User: The target is the 4Fe-4S single cluster protein from the Terrabacteria group.

Target sequence: MSAGGTALHVDWTRCRGRGLCTELFAERLARDEWGYPIARDGSGTRDVPVLPGERDAAADAVAMCPLQALRLVER

Starting antibody Fv, numbered sequentially along each chain: VH: QVQLVQSGPEVKKPGTSMKISCKASGFTYTVRVVQWVRQARGQRLEWIGWILLSNGRTNYAQKFQERVTITRDMSTSTAYMELSSLRSEDTAVYYCAASTSLGPDKDYWGQGTLVTVSS VL: DIQMTQSPSSLSASVGDRVTITCRASQSIDIYLNWYQQKPGRAPKLLIYAADSLASGVPSRFSGSGSGTDFTLTISSLQPEDFATYYCQQLYEYPYTFGQGTKLEIK

Predicted structure:
């Protein structure tokens, strides 16, 4: 987790694997074999760390998710 | 006041281009995405494409790919849509719609811009 | 392109009625469906996203259901301000196509 920073929360109960978020935030997200986002660092958790230089990409992924399966969380 | 304000109506001749603007103002959260949709009189809404304000990345419906250019000016939170080689069937009201970093559970729409293409 | 077909094209109803509008996709779109309300001379307004999720500020008398190819918008007790045209839109794949609309008129 980023220290005192931003994370991208993935709501797995809403996500259906369209994968647009992995195209917009490719630095941190990859697609599994069903199209669902997974963290590239291998954590596979619902809170993906977002570095300051990555905030635009993460925010774009949130804005573009048709199912609202993503949100930014601040700490 | 949170709002999207579009440029005024245009009358154009076939074969020319039109360019309309969509300025975001009063938003507490940064506008991330602007999408463009049009509606001819009595017809369904038609999706044209979107642009990311942060980096200018676009995606266009294939139907418009060769004629549409969507651009933005980050400093003014304004998106632009240009459509070239206009035809009479391009006569429509053109809308912009925006999403913020809070996601799309609330959408924001411009007032619409009527573009009339006639000889 | 995914074709979206709404039924009926128009209907008349009275205040207080329960109204049901349907939308059919030419192929499965899972739950990637929005519903919009549009009044004459106005921009569309989002009502429902993700097939069944109520958008911010939308009254609870509106509900959505369905998945795959068949979707329904329901207004449980029609109010005077609900007379409008309603559109579905798929967000499964580009281009994000709309239905032809359903005009809801006062009886």
């Amino acid at each position: 987790m980023s220290a005192g920073g931003t994370a991208l929360h993935v709501d797995w109960t809403r996500c259906r694997g369209r994968g647009l978020c992995t195209e917009l935030f490719a630095e941190r997200l990859a697609r599994d074999e069903w199209g669902y986002p997974i963290a590239r660092d291998g954590s596979g958790t619902r809170d993906v760390p977002v570095l300051p230089g990555e905030r635009d990409a993460a925010a774009d992924a949130v804005a573009m998710c048709p199912l609202q399966a993503l949100r930014l969380v601040e700490r | 006041q949170v709002q999207l304000v579009q440029s005024g109506p245009e009358v154009k001749k076939p074969g020319t281009s039109m360019k309309i603007s969509c300025k975001a103002s009063g938003f507490t959260y940064t506008v991330r995405v602007v999408q463009w949709v049009r509606q001819a009189r009595g017809q369904r809404l038609e999706w044209i494409g979107w642009i990311l304000l942060s980096n200018g990345r676009t995606n266009y419906a294939q139907k418009f790919q060769e004629r549409v250019t969507i651009t933005r000016d980050m400093s003014t939170s304004t998106a632009y849509m240009e459509l070239s080689s206009l035809r009479s069937e391009d006569t429509a009201v053109y809308y912009c719609a925006a999403s913020t970093s809070l996601g799309p559970d609330k959408d924001y729409w411009g007032q619409g811009t009527l573009v009339t293409v006639s000889s | 392109d995914i074709q979206m077909t709404q039924s009926p094209s128009s209907l008349s109803a009275s205040v207080g009625d329960r109204v049901t509008i349907t939308c059919r996709a030419s192929q499965s779109i899972d739950i990637y469906l929005n519903w919009y309300q549009q009044k004459p001379g106005r921009a569309p307004k989002l009502l429902i996203y993700a097939a069944d999720s109520l958008a911010s500020g939308v009254p609870s008398r509106f509900s959505g259901s369905g998945s795959g190819t068949d979707f329904t918008l329901t207004i449980s007790s029609l109010q005077p301000e609900d007379f409008a045209t309603y559109y579905c839109q798929q967000l499964y794949e580009y281009p994000y196509t709309f239905g032809q609309g359903t005009k809801l008129e006062i009886k």

All structures and binding changes here are computed, not measured in the lab.

The first variant swaps R to N at position H:32 and A to V at L:55 (H: is heavy chain, L: light, and target residues have no prefix). H:R32 forms salt bridges with D56 and D60 and touches A59 and A63; L:A55 has no steady contact. Does this make the binder stickier?

Model: Yes, it is predicted to be stickier, and becomes the best design so far. H:N32 keeps both alanine contacts and hydrogen-bonds to D60, while H:S101 gains A59 and V62. The shorter side chain may let the heavy chain settle against this helix, though L:V55 could contribute indirectly.

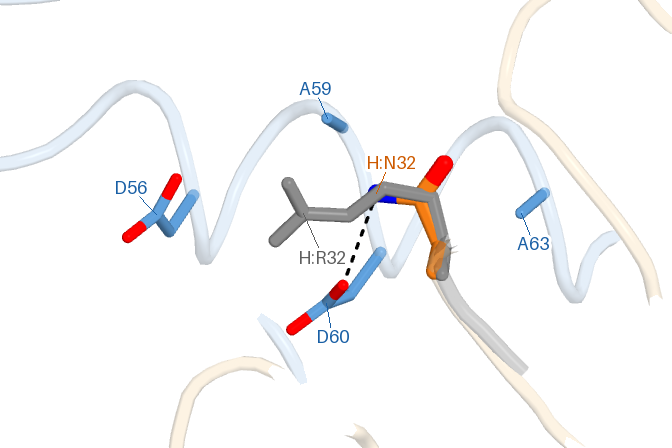
R to N at H:32 beside D56, A59, D60 and A63, with the old side chain gray, the new orange and target residues blue. Only one of the repeated predictions is pictured each time, with dashes for its possible hydrogen bonds; a bond that most other predictions lack is treated as absent in the text.

User: Next come A to M at L:50, which touches L67, and Y to F at L:92, whose backbone hydrogen-bonds to R18. Is this better or worse than the best design so far?

Model: Far worse in predicted binding. The model cannot place the binder reliably, so the cause is uncertain; methionine may be too large beside L67.

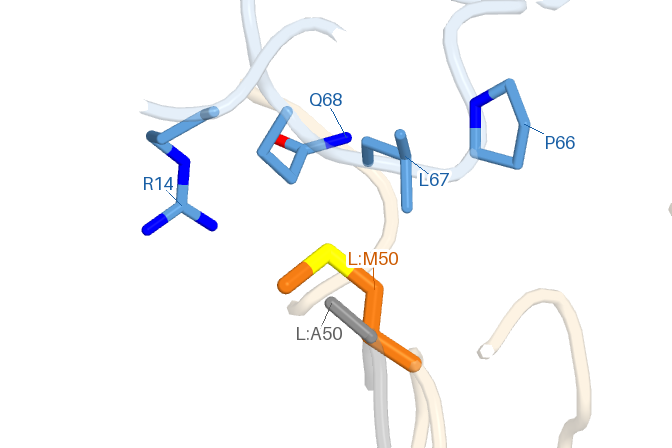
A to M at L:50, near P66, L67 and Q68.

User: Take G to Y at H:103, Y to W at L:32 and Y to M at L:94. H:G103 grazes Q68, and L:Y94 grazes R18 and L20. L:Y32 lies against R16, R18, P66 and L67, hydrogen-bonding to R18's backbone. Enhancing, neutral or detrimental?

Model: Strongly detrimental to predicted affinity. H:Y103 reaches R18 and P66 and L:M94 reaches E23, but L:W32 lacks the hydrogen bond. The binder shifts, and H:N32 loses A59 and D60. Added bulk probably displaces it.

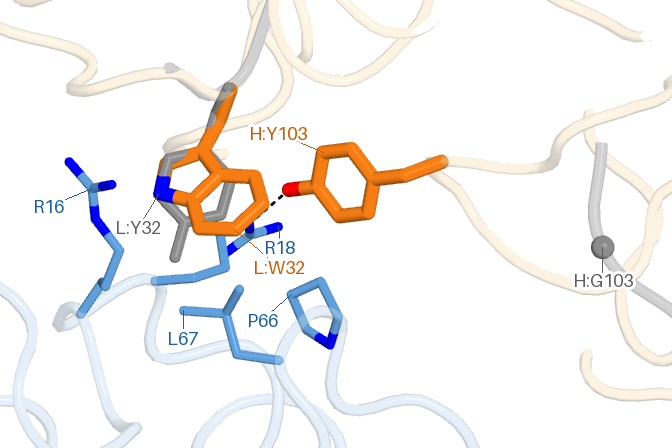
Y to W at L:32 and G to Y at H:103 near R18 and P66, with the old binder laid onto the new pose.

User: Would S to N at H:54, S to E at L:53 and Y to Q at L:96 change binding? The old residues hydrogen-bond to D60, R14 and R18, respectively.

Model: Yes, predicted binding is much weaker. H:N54 keeps its bond and L:E53 forms a salt bridge with R14, but L:Q96 loses R18. The bonds from L:Y32 to R18 and H:R57 to E23 also disappear. Loosening the hold on R18 may outweigh the new charge pair.

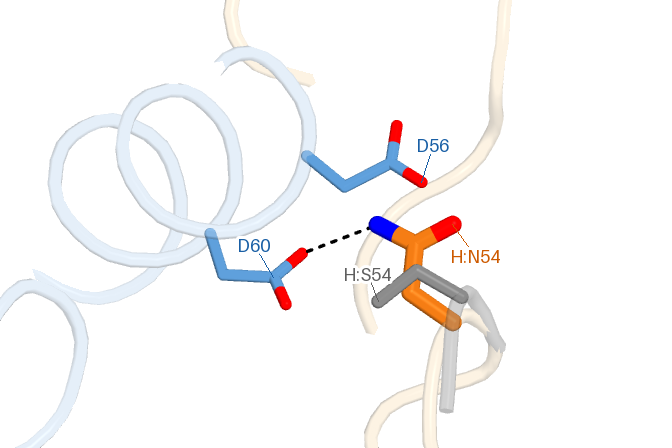
S to N at H:54, beside D56 and D60.

User: Do I to E at L:31 and E to T at L:93 make it stickier? L:I31 rests on R16 and L67; L:E93 only brushes R18.

Model: No, it is modelled as less sticky. L:E31 pairs with R16 but gives up L67, and L:D30 loses its own salt bridge to R16. That apparently sacrifices a hydrophobic contact merely to move a charge pair.

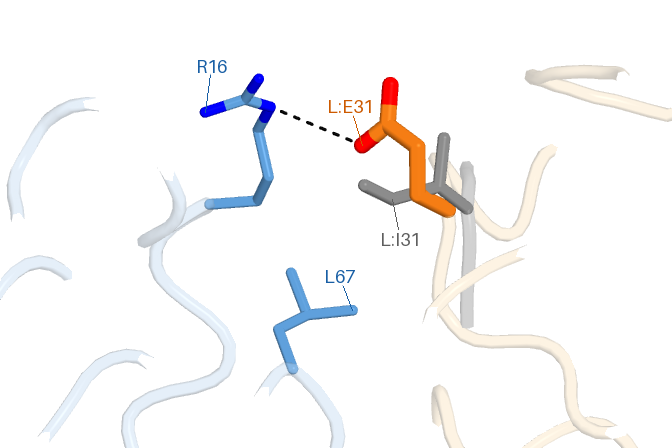
I to E at L:31, beside R16 and L67.

User: Consider L to R at H:52, L to P at L:91 and Y to W at L:94. H:L52 touches D60, L:L91 touches P66 and binds R18 through its backbone, and L:Y94 grazes R18 and L20. Better or worse?

Model: Worse; predicted binding drops sharply. H:R52 gains a salt bridge with D60 and L:W94 meets L20, but both L:91 and L:Y96 lose their hydrogen bonds to R18. Proline's rigid backbone may distort the loop holding that arginine.

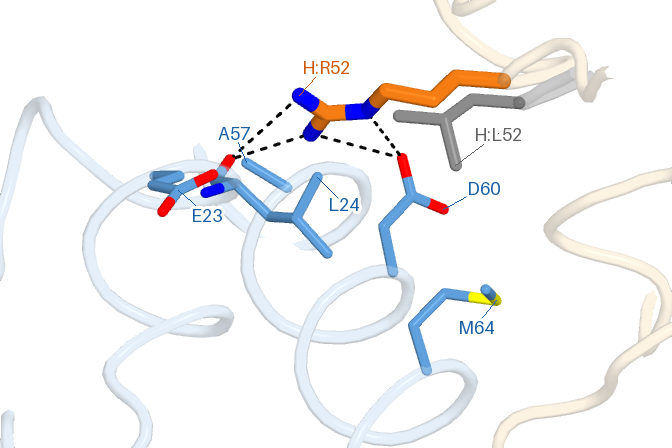
L to R at H:52, near L24 and D60.

User: How would you classify D to E at L:30 with Y to N at L:94? L:D30 has the salt bridge to R16, and L:Y94 lightly touches R18 and L20.

Model: Strongly detrimental, as computed. L:E30 scarcely reaches R16 and L:N94 makes no lasting contact. The salt bridge seems to depend on length as well as charge, and losing the aromatic ring may also matter.

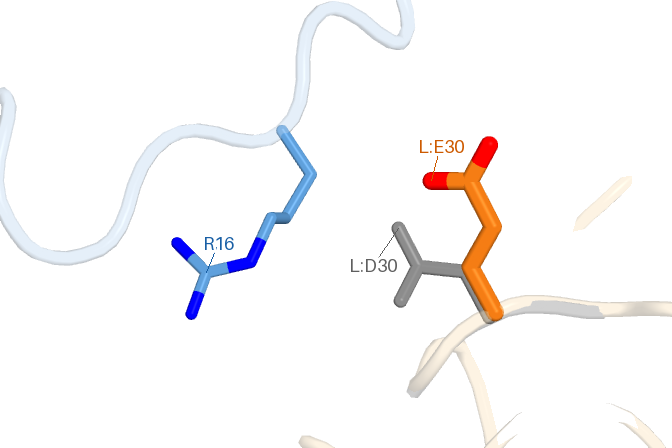
D to E at L:30, beside R16.

User: Would N to D at H:32, R to N at H:57 and A to D at L:50 make a difference? H:N32 hydrogen-bonds to D60, H:R57 to E23's backbone, and L:A50 touches L67.

Model: Yes, binding is expected to be much weaker, with no dependable placement. Putting one acid beside D60 and another against hydrophobic L67 could both be costly, but the swaps cannot be separated.

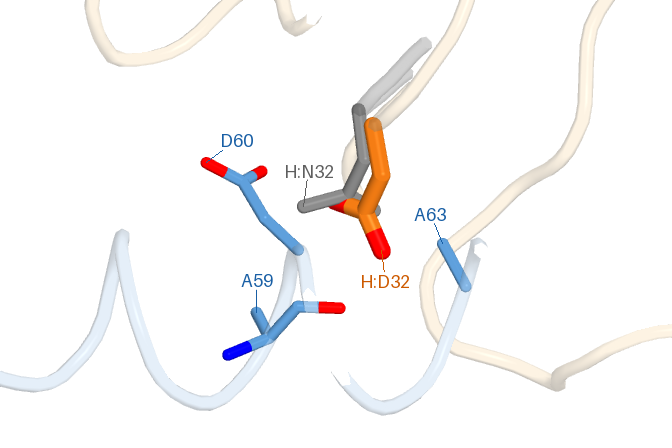
N to D at H:32 near A59, D60 and A63, with the variant laid onto the earlier pose.

User: Do L to R at H:53, P to K at H:104 and Y to D at L:92 make it stickier? H:L53 has no steady contact, H:P104 rests on Q68, and L:Y92's backbone binds R18.

Model: Yes, stickier in the prediction, so all three carry forward. H:R53 forms a salt bridge with D56 and a backbone hydrogen bond to D60. H:K104's backbone bonds to Q68, and L:D92 retains the R18 bond. A positive charge facing the acidic helix is a plausible gain, though credit may be shared.

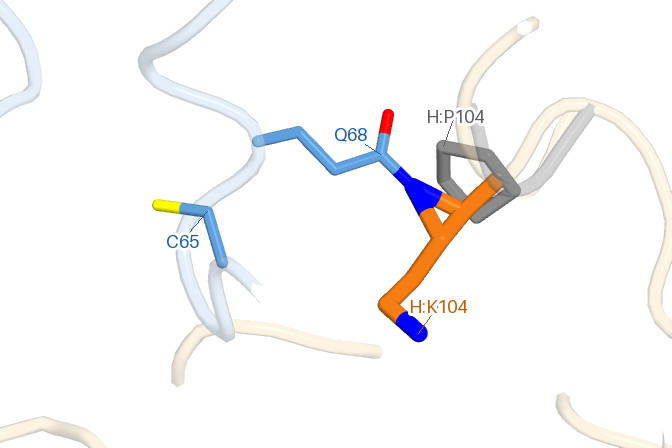
P to K at H:104, near C65 and Q68.

User: Now Y to P at H:29, N to D at H:55 and Y to F at L:94. Neither heavy residue makes steady contact, and L:Y94 skims L20 and E23. Better or worse?

Model: Better; predicted binding improves, making this the best design so far. L:F94 settles against L20, and H:R57 adds a hydrogen bond to L24's backbone. Without the hydroxyl, the ring probably suits leucine better. The heavy swaps still lack steady contacts, so any role is likely indirect.

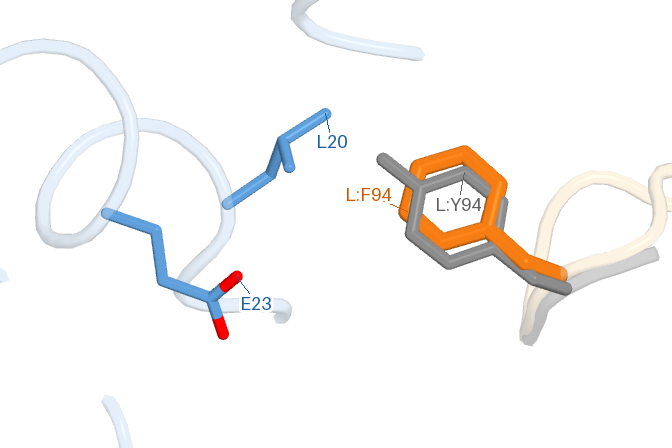
Y to F at L:94, beside L20 and E23.

User: Classify R to H at H:53, S to F at H:99 and S to A at L:53. H:R53 engages D56 and D60, H:S99 sits against A63, and L:S53 brushes R14.

Model: Strongly detrimental in the model. H:H53 and H:F99 make only glancing contacts, L:A53 has none, and H:N32 loses its D60 bond. Shorter, mostly uncharged histidine is probably a poor partner for D56, and phenylalanine may not fit against the helix.

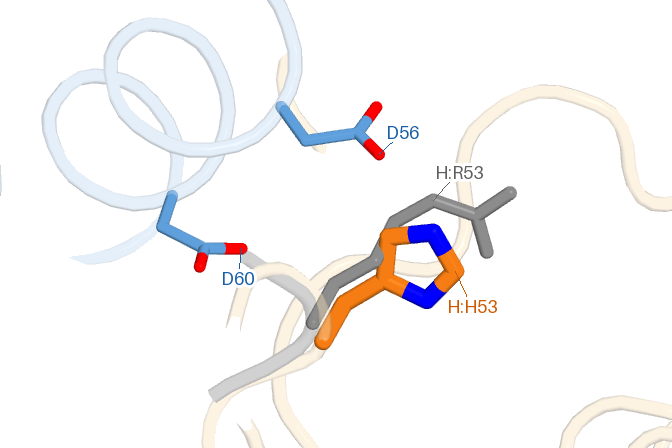
R to H at H:53, beside D56 and D60.

User: Would reverting R to L at H:53, K to P at H:104 and F to Y at L:94 alter binding? Those residues currently hold D56 and D60, Q68, and L20, respectively.

Model: Yes, predicted binding weakens. The D56 salt bridge and Q68 hydrogen bond vanish, and L:Y94 only grazes L20. This supports the three replaced residues as a group.

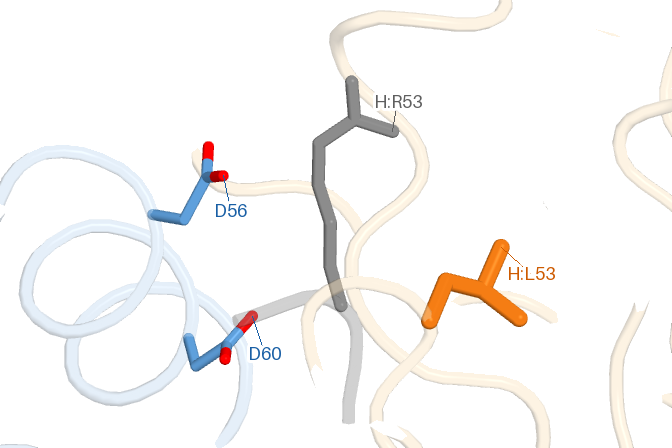
R to L at H:53, beside D56 and D60.

User: Is it stickier with R to L at H:53, the D56 partner, and Y to T at L:49, which lies against Q68?

Model: No, it is predicted to be far less sticky. H:L53 loses the target, H:N32 and H:V33 lose D60, and L:T49 hardly reaches Q68. Two separate parts of the interface seem to loosen together.

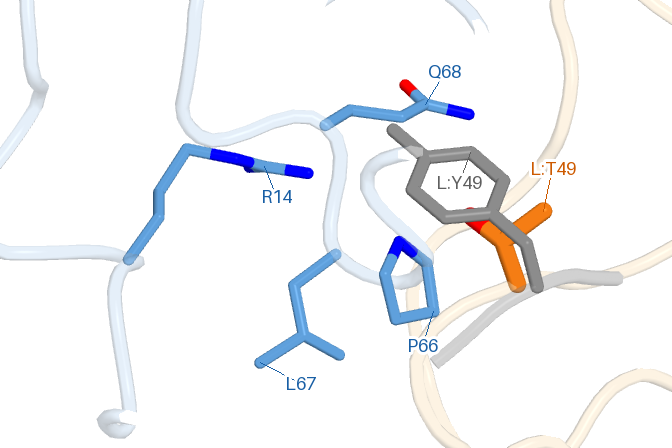
Y to T at L:49, near L67 and Q68.

User: What about L to W at H:52, L to Y at L:91 and F to N at L:94? These touch L24 and D60, R18 and P66, and L20, respectively. Better or worse?

Model: Far worse, by prediction, and no trustworthy binding arrangement emerges. Large rings may crowd the two leucine sites, while asparagine offers L20 little hydrophobic surface.

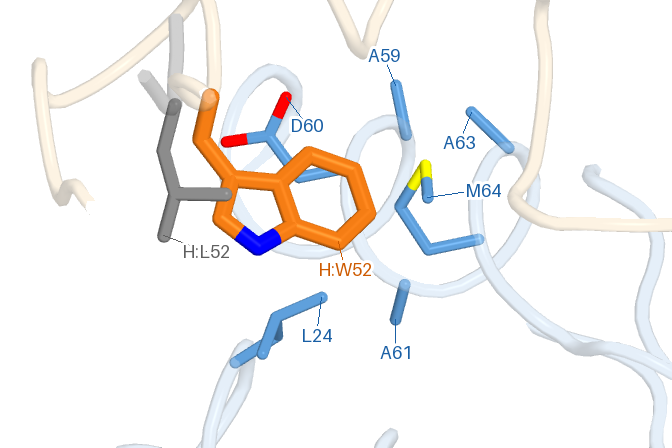
L to W at H:52 near L24, D60 and M64, with the variant laid onto the earlier pose.

User: Classify R to A at H:53, S to D at H:101 and D to H at L:30. H:R53 pairs with D56, H:S101 touches A59 and V62, and L:D30 pairs with R16.

Model: Strongly detrimental to computed affinity. H:D101 keeps its contacts, but H:A53 and L:H30 make no steady ones. Losing both salt bridges is the likeliest cause.

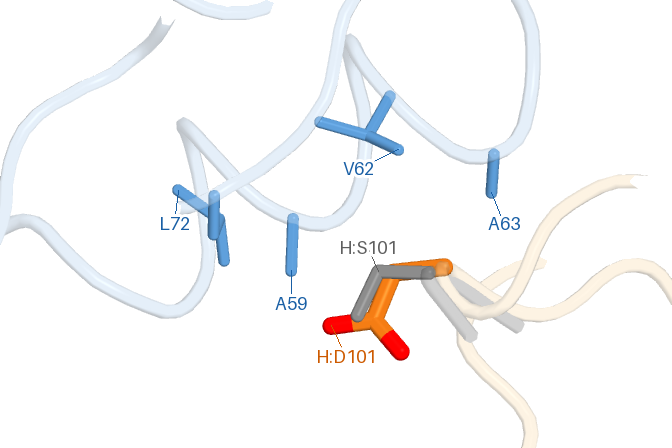
S to D at H:101, beside A59 and V62.

User: Would S to T at H:54, L to F at L:91 and D to E at L:92 affect binding? H:S54 touches D56 and A57 and hydrogen-bonds to D60. Both light residues bind R18 through their backbones, and L:L91 touches P66.

Model: Yes, it is predicted to bind far more weakly, and its position on the target is uncertain. Every swap adds bulk, so crowding is possible, but no reliable contacts show where.

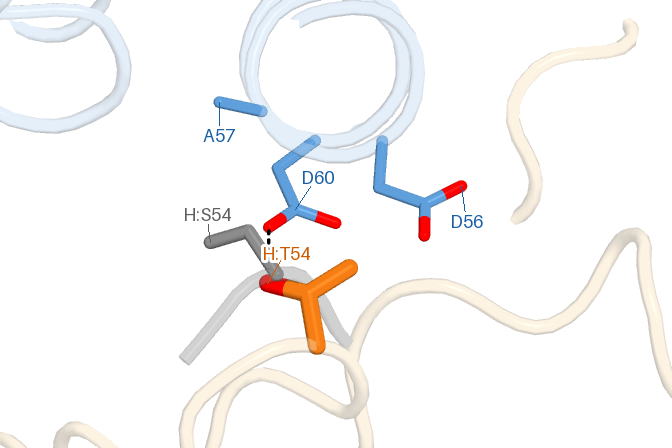
S to T at H:54, near D56, A57 and D60.

User: Does L to F at L:91 with D to S at L:92, at those same R18 and P66 contacts, make it stickier?

Model: No, less sticky in the model. Both backbone bonds survive, but L:F91 loses P66 and H:R57 loses L24. Leucine may fit P66 better, and removing a negative charge near R18 could also cost something.

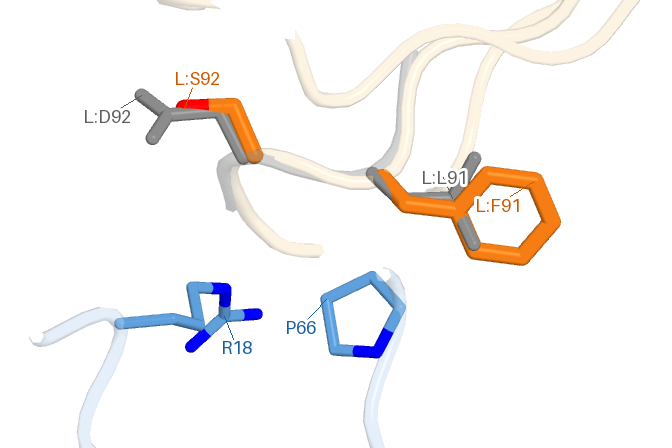
L to F at L:91 and D to S at L:92, near R18 and P66.

User: Take S to N at H:54, Y to L at L:32 and Y to E at L:49. H:S54 bonds to D60, L:Y32 bonds to R18 and touches P66 and L67, and L:Y49 touches Q68. Better or worse?

Model: Neither; predicted binding is about the same, and the swaps are not kept. H:N54 retains a backbone bond to D60. L:L32 loses the hydrogen bond but still covers R18, P66 and L67, while L:E49 gains a bond to Q68. Gains and losses may cancel. This also suggests that H:N54 was not the main problem in its earlier variant.

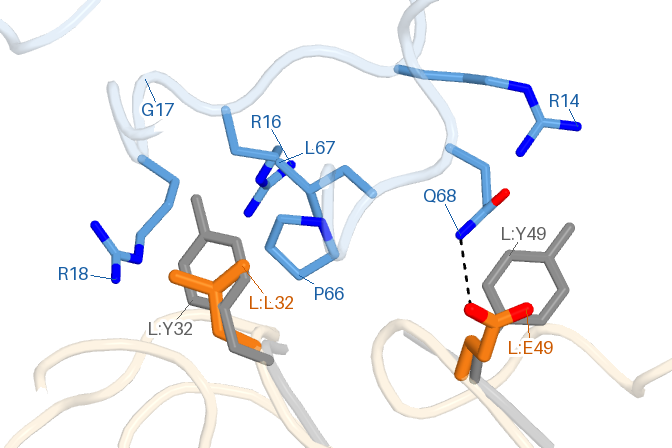
Y to L at L:32 and Y to E at L:49, near R18, P66, L67 and Q68.

User: Which design is best overall, and what does this target want?

Model: The best carries H:P29, H:N32, H:R53, H:D55, H:K104, L:V55, L:D92 and L:F94. It has a confidently modelled interface and is predicted to bind far better than the starting design.

Final sequence: VH: QVQLVQSGPEVKKPGTSMKISCKASGFTPTVNVVQWVRQARGQRLEWIGWILRSDGRTNYAQKFQERVTITRDMSTSTAYMELSSLRSEDTAVYYCAASTSLGKDKDYWGQGTLVTVSS VL: DIQMTQSPSSLSASVGDRVTITCRASQSIDIYLNWYQQKPGRAPKLLIYAADSLVSGVPSRFSGSGSGTDFTLTISSLQPEDFATYYCQQLDEFPYTFGQGTKLEIK

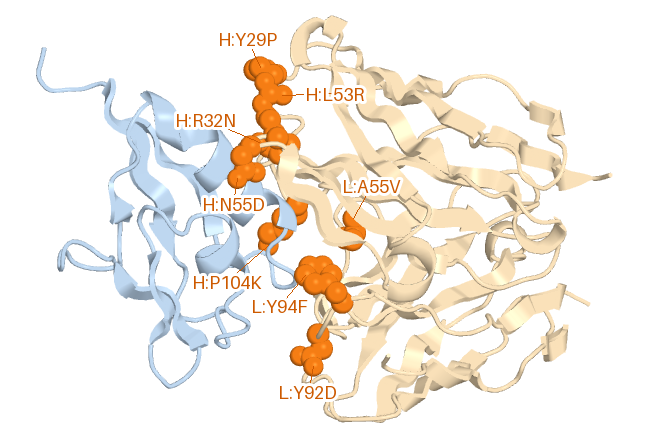
The final complex, with the target pale blue, the binder pale orange and changed side chains as orange spheres.

On the acidic helix, the predictions favor arginine at H:53 for D56, with small polar residues at H:32 and H:54 for D60. On the basic loop, they favor aspartate at L:30 for R16, and hydrogen bonds to R18 from L:Y96 and the backbones of L:91 and L:92.

Hydrophobic patches appear to want closely fitted partners: L:F94 on L20, H:L52 on L24, L:L91 on P66, and L:I31 and L:A50 on L67. L:32 can apparently be tyrosine or leucine, and Q68 accepts tyrosine or glutamate at L:49.

The predictions argue against extra bulk at L:50, L:91 or H:52, proline at L:91, asparagine at L:94, and new salt bridges that cost existing contacts. Because every variant combines swaps, these preferences remain inferences.